# Minibinder substitutions against CbiX3

The target was the CbiX3 protein of *Candidatus* Methanoplasma termitum.

Target sequence: MKKGIMIIGHGSRYNYNKWVMEEQKKRLEGKGFRNVYIGFNETTYPLVEDVLEDMVKDGIDHVVAIPFFIACGLHIMRDIPEKLGMPHGANKASVKKKGKNIFIELW

Starting binder sequence: MLKKVFKEIGKQTKGNKKAQAKFAALFIELGLMLYFLVGGSEESDEEIDDKLLAAANAFAGVKTEEDVSKISTEDLKKAAKAAQ

Modelled complex:
């Protein structure tokens, strides 16, 4: 079993989320966490769908997905599970991506 | 997990997105430490979130980036333990 961490930003060209997320990734790696990825819900690349695909390619089969949005609207809470292929409202699910089963924990 | 603590620190740092992001980063780190330390134990996500919320309440005066810079993950961990 290979665990990965996906930090999820909102995504916006008017938002400094990208460099904040990269700093978060560096901080976690400096603390010894491995397999840390950054993805965005919309607008900013890479998108969470593409990041999940990259994680599968890297051999990850268990994803801890962490939304980095403090003021979270209902639309974002629906969008993230859907983009990850999870049942609506689910916090934990096995999903199929590129023919592989991936367990996702959405924080 | 992080739902209760993020709601609280959002209130504390309202109007200061940089402070908000810095504070949230500490709780993500602490949450991951607790998550990986217990290794999928019986402790629920809500129990961990409650500990993180207690730590956030111990630092209720945090409003600015400078306020956050004075706080370590270890400070928050100690506050979380003290609230048990």
């Amino acid at each position: 079993m290979k665990k990965g961490i996906m930090i999820i930003g909102h995504g916006s060209r008017y938002n400094y989320n990208k460099w904040v997320m990269e700093e978060q990734k560096k901080r976690l790696e400096g603390k010894g966490f491995r397999n840390v990825y950054i993805g965005f819900n919309e607008t900013t690349y890479p998108l969470v769908e593409d990041v999940l695909e990259d994680m599968v390619k890297d051999g990850i089969d268990h994803v801890v997905a962490i939304p980095f949005f403090i003021a979270c609207g209902l639309h974002i809470m629906r969008d993230i599970p859907e983009k990850l292929g999870m049942p609506h409202g689910a916090n934990k699910a096995s999903v199929k991506k590129k023919g592989k089963n991936i367990f996702i924990e959405l924080w | 997990m992080l739902k209760k603590v993020f709601k609280e620190i959002g209130k504390q740092t309202k109007g200061n997105k940089k402070a908000q992001a810095k504070f949230a980063a500490l709780f993500i780190e602490l949450g991951l430490m607790l998550y990986f330390l217990v290794g999928g134990s019986e402790e629920s996500d809500e129990e961990i979130d409650d500990k993180l919320l207690a730590a956030a309440n111990a630092f209720a005066g945090v409003k600015t980036e400078e306020d956050v810079s004075k706080i370590s993950t270890e400070d928050l961990k100690k506050a979380a333990k003290a609230a048990q």

All structures and binding effects described here were predicted by computation, and none was measured in an experiment.

## Phe6Trp + Glu29Lys

Phe6Trp + Glu29Lys ranked far lower than the starting design, the first baseline. Binder Phe6 in helix 1 had touched target Ile70, while Glu29 in helix 2 had lain against target Leu28 and formed a salt bridge with Lys31. The mutant could not be placed reliably. Charge repulsion was a plausible cause, though the bulkier tryptophan may have contributed.

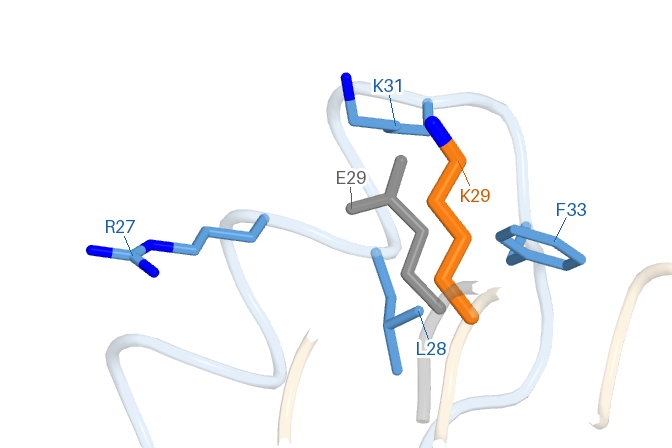
Glu29Lys beside target Arg27, Leu28, Lys31 and Phe33, with the old side chain gray, the new one orange and target residues blue. Dashes in these pictures mark polar contacts in a single prediction; the text goes by what most predictions agree on, which may be fewer bonds.

## Glu29Leu + Leu32Tyr

Glu29Leu + Leu32Tyr also ranked far lower, with no dependable binding mode. Binder Leu32 had occupied a hydrophobic patch formed by target Ile5, Leu28, Phe33, Ile66 and Trp107. Tyrosine may have crowded it, and leucine at position 29 could not form a salt bridge.

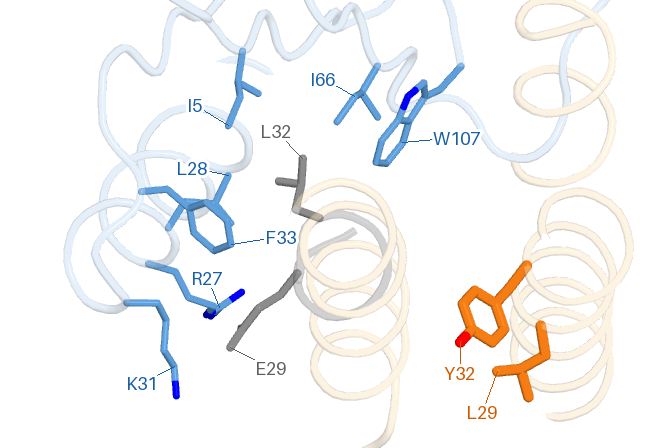
Glu29Leu + Leu32Tyr overlaid on the earlier pose, near target Leu28, Lys31, Phe33 and Trp107.

## Gln20Met

Gln20Met left the ranking about level and was not kept. Both side chains rested against target Ile70 from helix 2, so a more hydrophobic residue apparently added little.

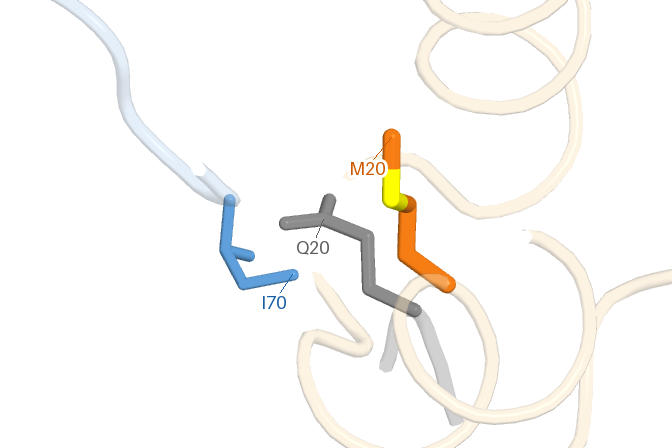
Gln20Met beside target Ile70.

## Lys18Tyr + Tyr35Arg

With Lys18Tyr + Tyr35Arg, the design ranked far lower and its placement became uncertain. In helix 2, Lys18 had touched target Tyr16, while Tyr35 had contacted target Val64 and Trp107 and hydrogen-bonded to Glu105. Arginine might have paired with that glutamate, but perhaps could not replace the ring's packing.

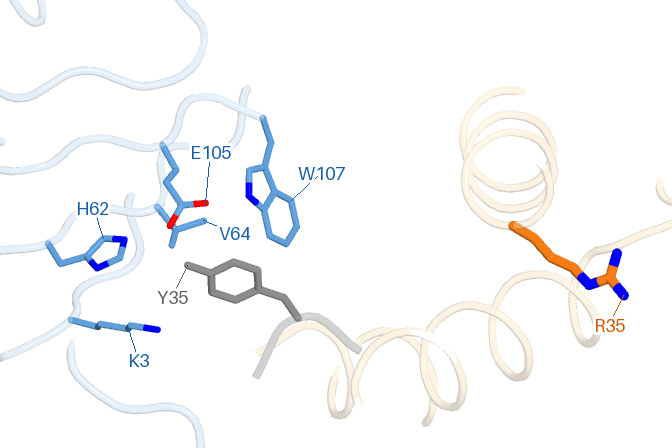
Tyr35Arg overlaid on the earlier pose, near target Val64, Glu105 and Trp107.

## Glu29His

Glu29His alone ranked far lower and gave no trustworthy complex. Histidine is mostly neutral, so losing the salt bridge to target Lys31 was a likely reason.

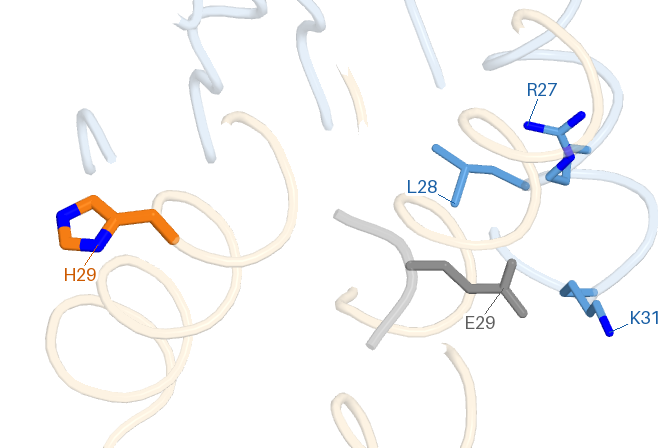
Glu29His overlaid on the earlier pose, near target Arg27, Leu28 and Lys31.

## Leu2Ala + Tyr35Phe

The Leu2Ala + Tyr35Phe mutant ranked far lower, and its contacts could not be assigned with confidence. Alanine shortened an N-terminal side chain that had leaned on target Trp107, and phenylalanine lacked the hydroxyl for bonding to target Glu105. Either loss could have mattered.

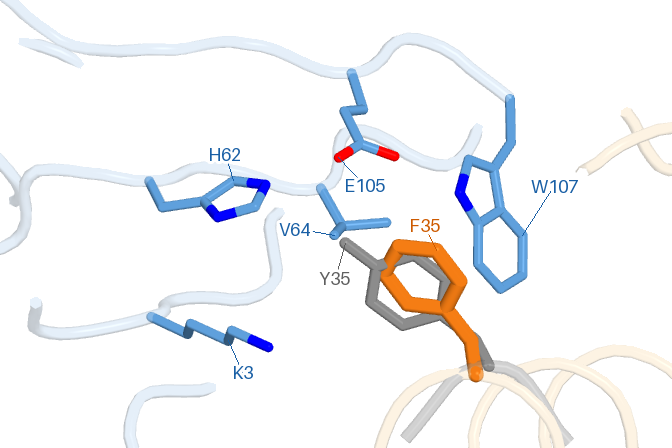
Tyr35Phe beside target Val64, Glu105 and Trp107.

## Glu29Gln

Glu29Gln ranked far lower than the baseline, without a reliable docking position. Glutamine has nearly the shape of glutamate but no charge, which suggested that the charge mattered beside target Arg27 and Lys31.

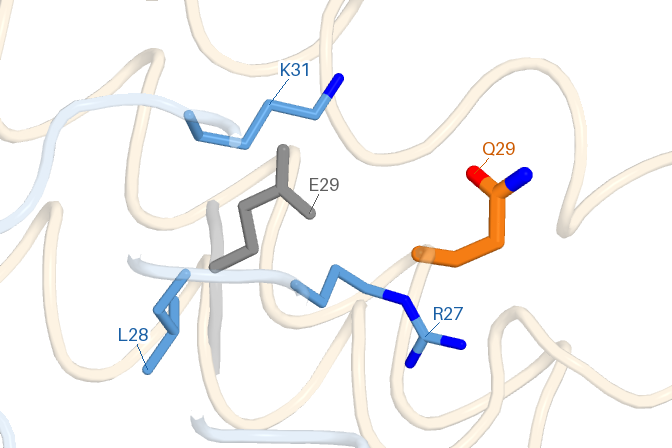
Glu29Gln overlaid on the earlier pose, near target Arg27, Leu28 and Lys31.

## Leu32Ile

Leu32Ile ranked higher and became the baseline. Isoleucine kept the contacts with target Ile5, Leu28, Phe33, Ile66 and Trp107. Along the same helix, binder Ala21, Ile28 and Met33 gained contacts with target Tyr16, Gln24 and Lys31, respectively. The different branching may have let helix 2 settle more snugly.

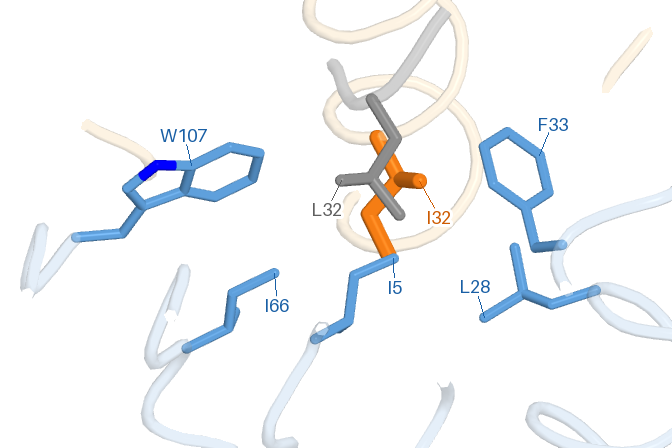
Leu32Ile among target Ile5, Leu28, Phe33, Ile66 and Trp107.

## Ile28Leu + Ile32Ala

Against this baseline, Ile28Leu + Ile32Ala ranked far lower. Binder position 28 kept target Gln24, Ile66 and Phe68 as partners and added target Leu28, but Ala32 reached only target Phe33. Emptying the hydrophobic patch was the likelier cause, although the substitutions were not tested separately.

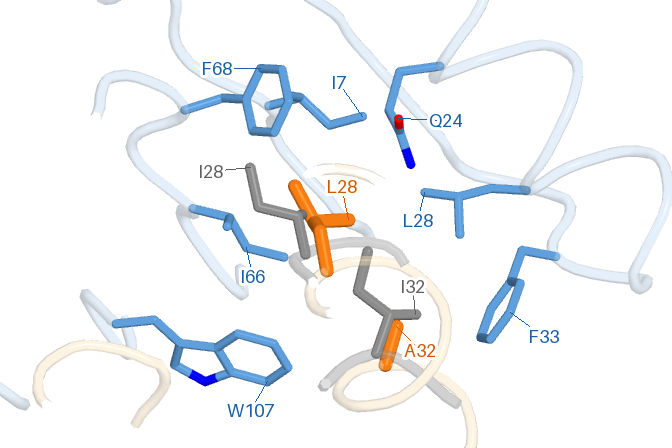
Ile28Leu + Ile32Ala near target Gln24, Leu28, Phe33, Ile66 and Phe68.

## Lys3Phe + Gly40Ala

Lys3Phe + Gly40Ala ranked lower. Neither position, in helix 1 and a loop respectively, touched the target consistently before or after. Binder Gln20 lost its contact with target Ile70, but the contacts offered no clear explanation.

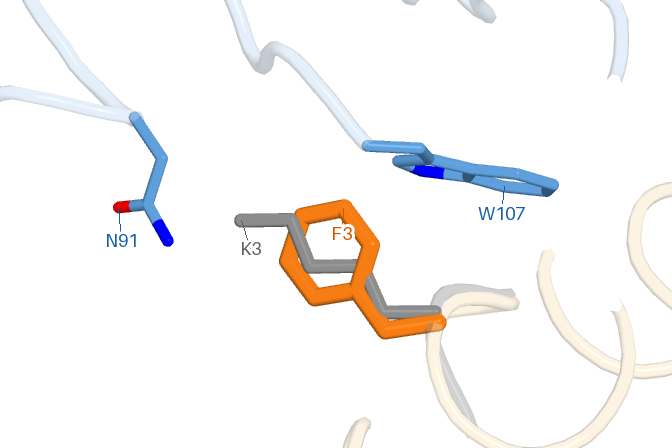
Lys3Phe with target Asn91 and Trp107.

## Phe6Tyr + Gly31Ala

The Phe6Tyr + Gly31Ala mutant ranked higher, and both substitutions were carried forward. In the baseline, binder Phe6 had lain against target Phe69. Tyrosine kept that contact, added target Ile70 and hydrogen-bonded to the target backbone at Pro67 and Phe69. In helix 2, Ala31 rested on target Trp107, which glycine had only grazed. The hydroxyl, the methyl group or both could have helped.

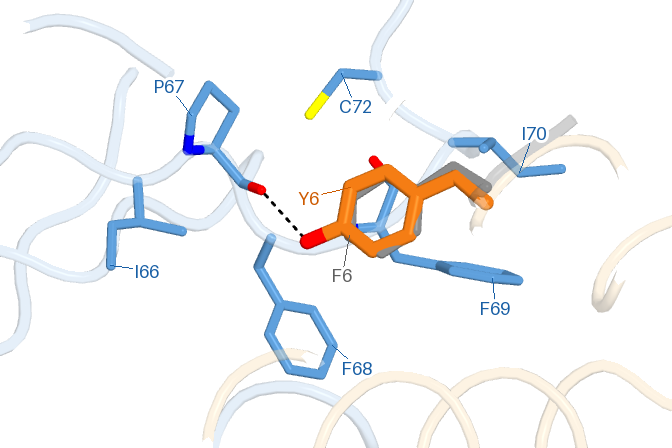
Phe6Tyr beside target Pro67, Phe69 and Ile70.

## Lys7Asp + Tyr35Trp

With Lys7Asp + Tyr35Trp, the design ranked lower. Binder position 7 made no lasting target contact in either form. Trp35 retained target Val64 and Trp107 and reached target Lys3 and His62, but lost the hydrogen bond to Glu105. The extra packing may not have made up for that bond.

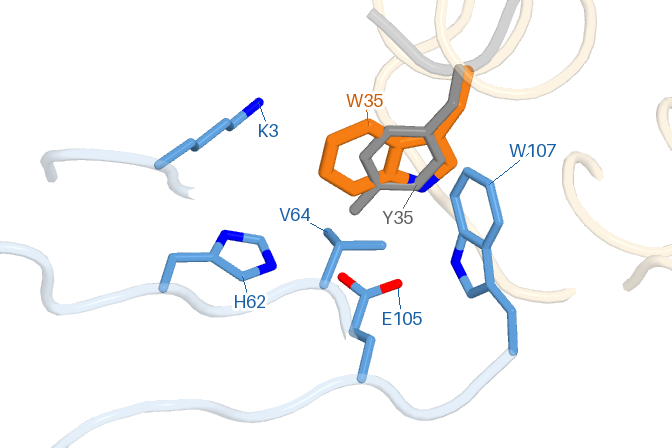
Tyr35Trp among target Lys3, His62, Val64, Glu105 and Trp107.

## Gly10Val + Asp50Glu

The ranking hardly moved with Gly10Val + Asp50Glu, so the baseline stood. Val10 in helix 1 met target Ile70, which glycine had only brushed, while position 50 in helix 3 stayed off the interface. Binder Gln20 and Ala24 lost contact with target Phe69, possibly offsetting the gain.

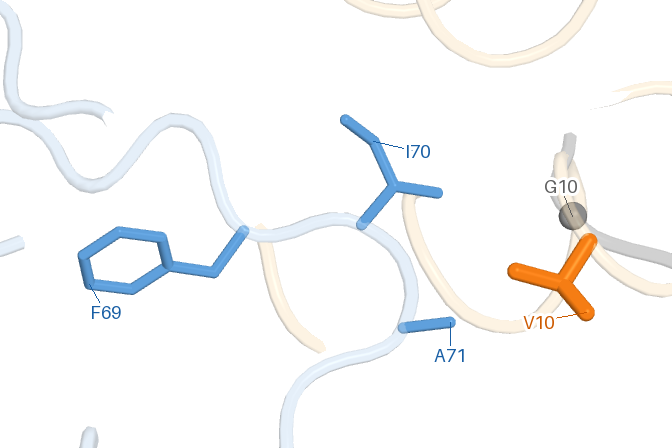
Gly10Val beside target Phe69, Ile70 and Ala71.

## Lys18Glu + Ala25Lys

Lys18Glu + Ala25Lys ranked far lower and yielded no convincing complex. Binder Ala25 had sat against target Gln24 and Phe68, with a backbone hydrogen bond to Gln24, probably leaving little room for lysine. Reversing the charge at position 18, beside target Tyr16, may also have hurt.

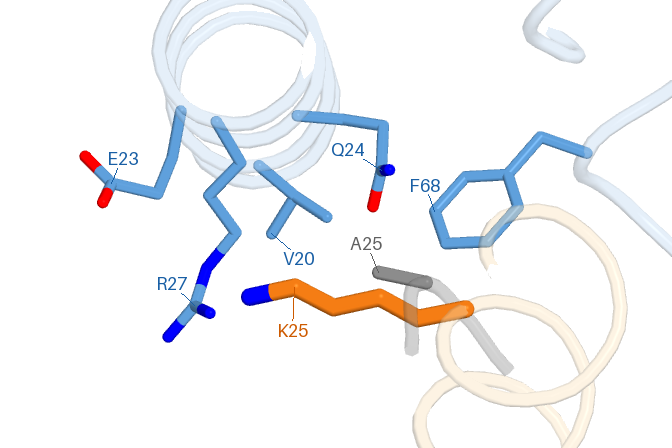
Ala25Lys near target Val20, Gln24, Arg27 and Phe68.

## Gln20Thr + Glu65Gln

The Gln20Thr + Glu65Gln mutant ranked far lower. The shorter Thr20 lost target Phe69 and only skimmed Ile70. In helix 4, position 65 exchanged a hydrogen bond to target Tyr16 for packing against target Arg27. Binder Ile48 and Leu52 newly met target Trp107, suggesting that the whole binder had shifted.

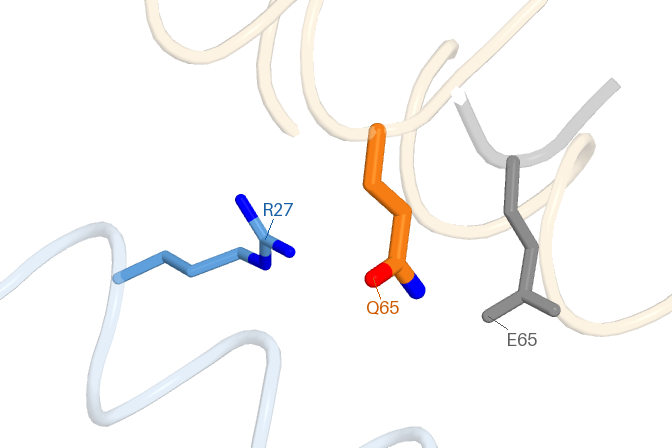
Glu65Gln near target Arg27, with the old binder overlaid on the new pose.

## Asp50Glu + Ala56Asn

Asp50Glu + Ala56Asn ranked higher and became the baseline. Neither helix 3 position held a target contact before or after. Elsewhere, binder Glu74 gained a salt bridge with target Lys31, and binder Ile28 lost target Ile66. The effect was presumably indirect, and the contacts did not show which substitution produced it.

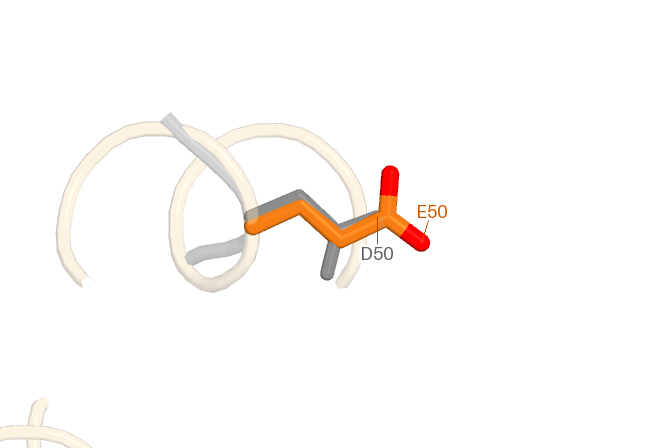
Asp50Glu, with no target residue near enough to draw.

## Lys18Phe + Asn56Ala

Lys18Phe + Asn56Ala ranked far lower. Phe18 kept target Tyr16 and added Val20, while position 56 remained out of contact. Binder Lys22 lost target Tyr16, and binder Ile28 and Glu29 lost target Gln24. The ring may have displaced helix 2, or the reversion may have removed an indirect benefit.

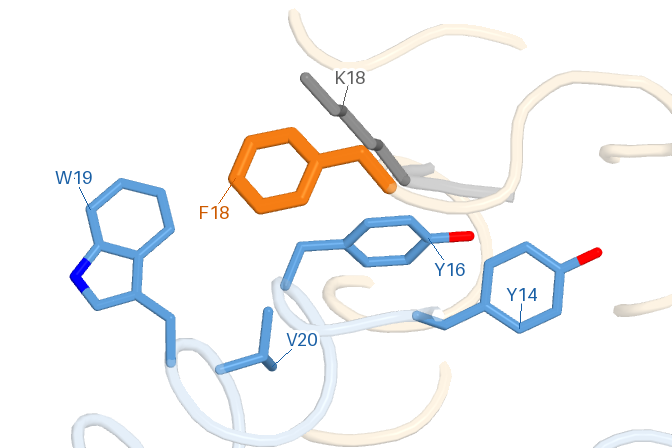
Lys18Phe beside target Tyr14, Tyr16, Trp19 and Val20.

## Ala24Ile + Leu26Gln

With Ala24Ile + Leu26Gln in helix 2, the design ranked far lower. Ile24 reached target Phe68 and Ile70, where alanine had lacked a consistent contact in the baseline. Position 26 went from grazing target Arg27 to grazing target Gln24. Binder Met1, Tyr6 and Lys22 lost their packing against target Trp107, Phe69 and Tyr16, respectively, so the added bulk may have tilted the binder.

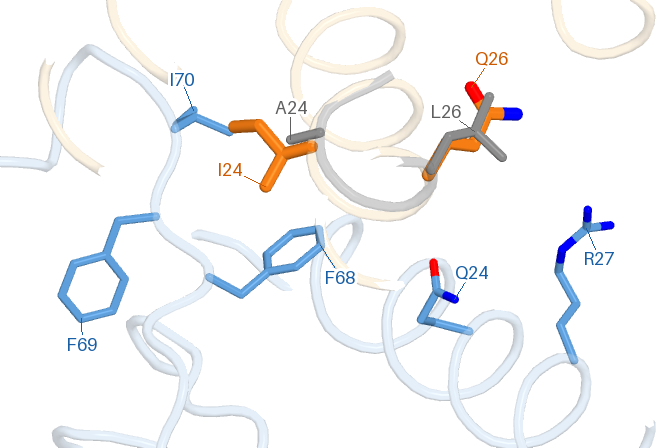
Ala24Ile + Leu26Gln near target Gln24, Arg27, Phe68 and Ile70.

## Final design

The best design carried Phe6Tyr + Gly31Ala + Leu32Ile + Asp50Glu + Ala56Asn. It ranked far higher than the start, and its interface was predicted with confidence.

Final sequence: MLKKVYKEIGKQTKGNKKAQAKFAALFIELAIMLYFLVGGSEESDEEIDEKLLAANNAFAGVKTEEDVSKISTEDLKKAAKAAQ

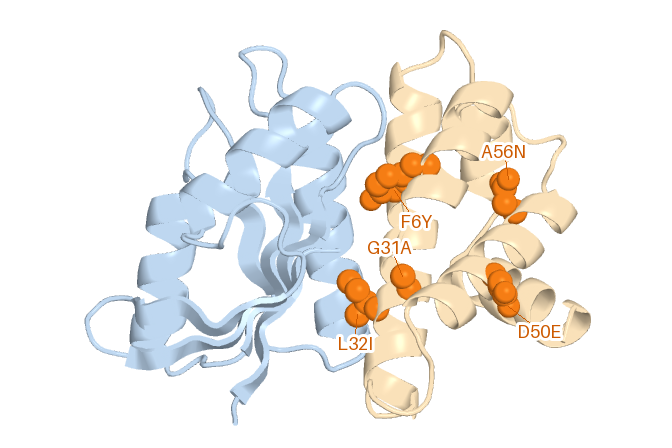
The final complex, with the target pale blue, the binder pale orange and side chains changed from the start as orange spheres.

## What the predictions favored

Binder helix 2 carried most of the interface. The predictions favored a branched aliphatic residue at position 32, isoleucine over leucine, in the target patch of Ile5, Leu28, Phe33, Ile66 and Trp107. Binder Ile28, Ala31, Met33 and Phe36 extended that packing.

Polar groups flanked this core. Position 29 favored glutamate, which ended up paired with target Arg27 while binder Glu74 paired with target Lys31. Tyrosines at binder positions 6 and 35 combined ring packing with hydrogen bonds to the target's Pro67 backbone and Glu105, respectively, although neither position was varied alone.

The clearest change to avoid was removing the negative charge at position 29. Paired substitutions also argued, less directly, against alanine or tyrosine at position 32, replacing binder Lys18 or Tyr35, and enlarging binder Ala24 or Ala25.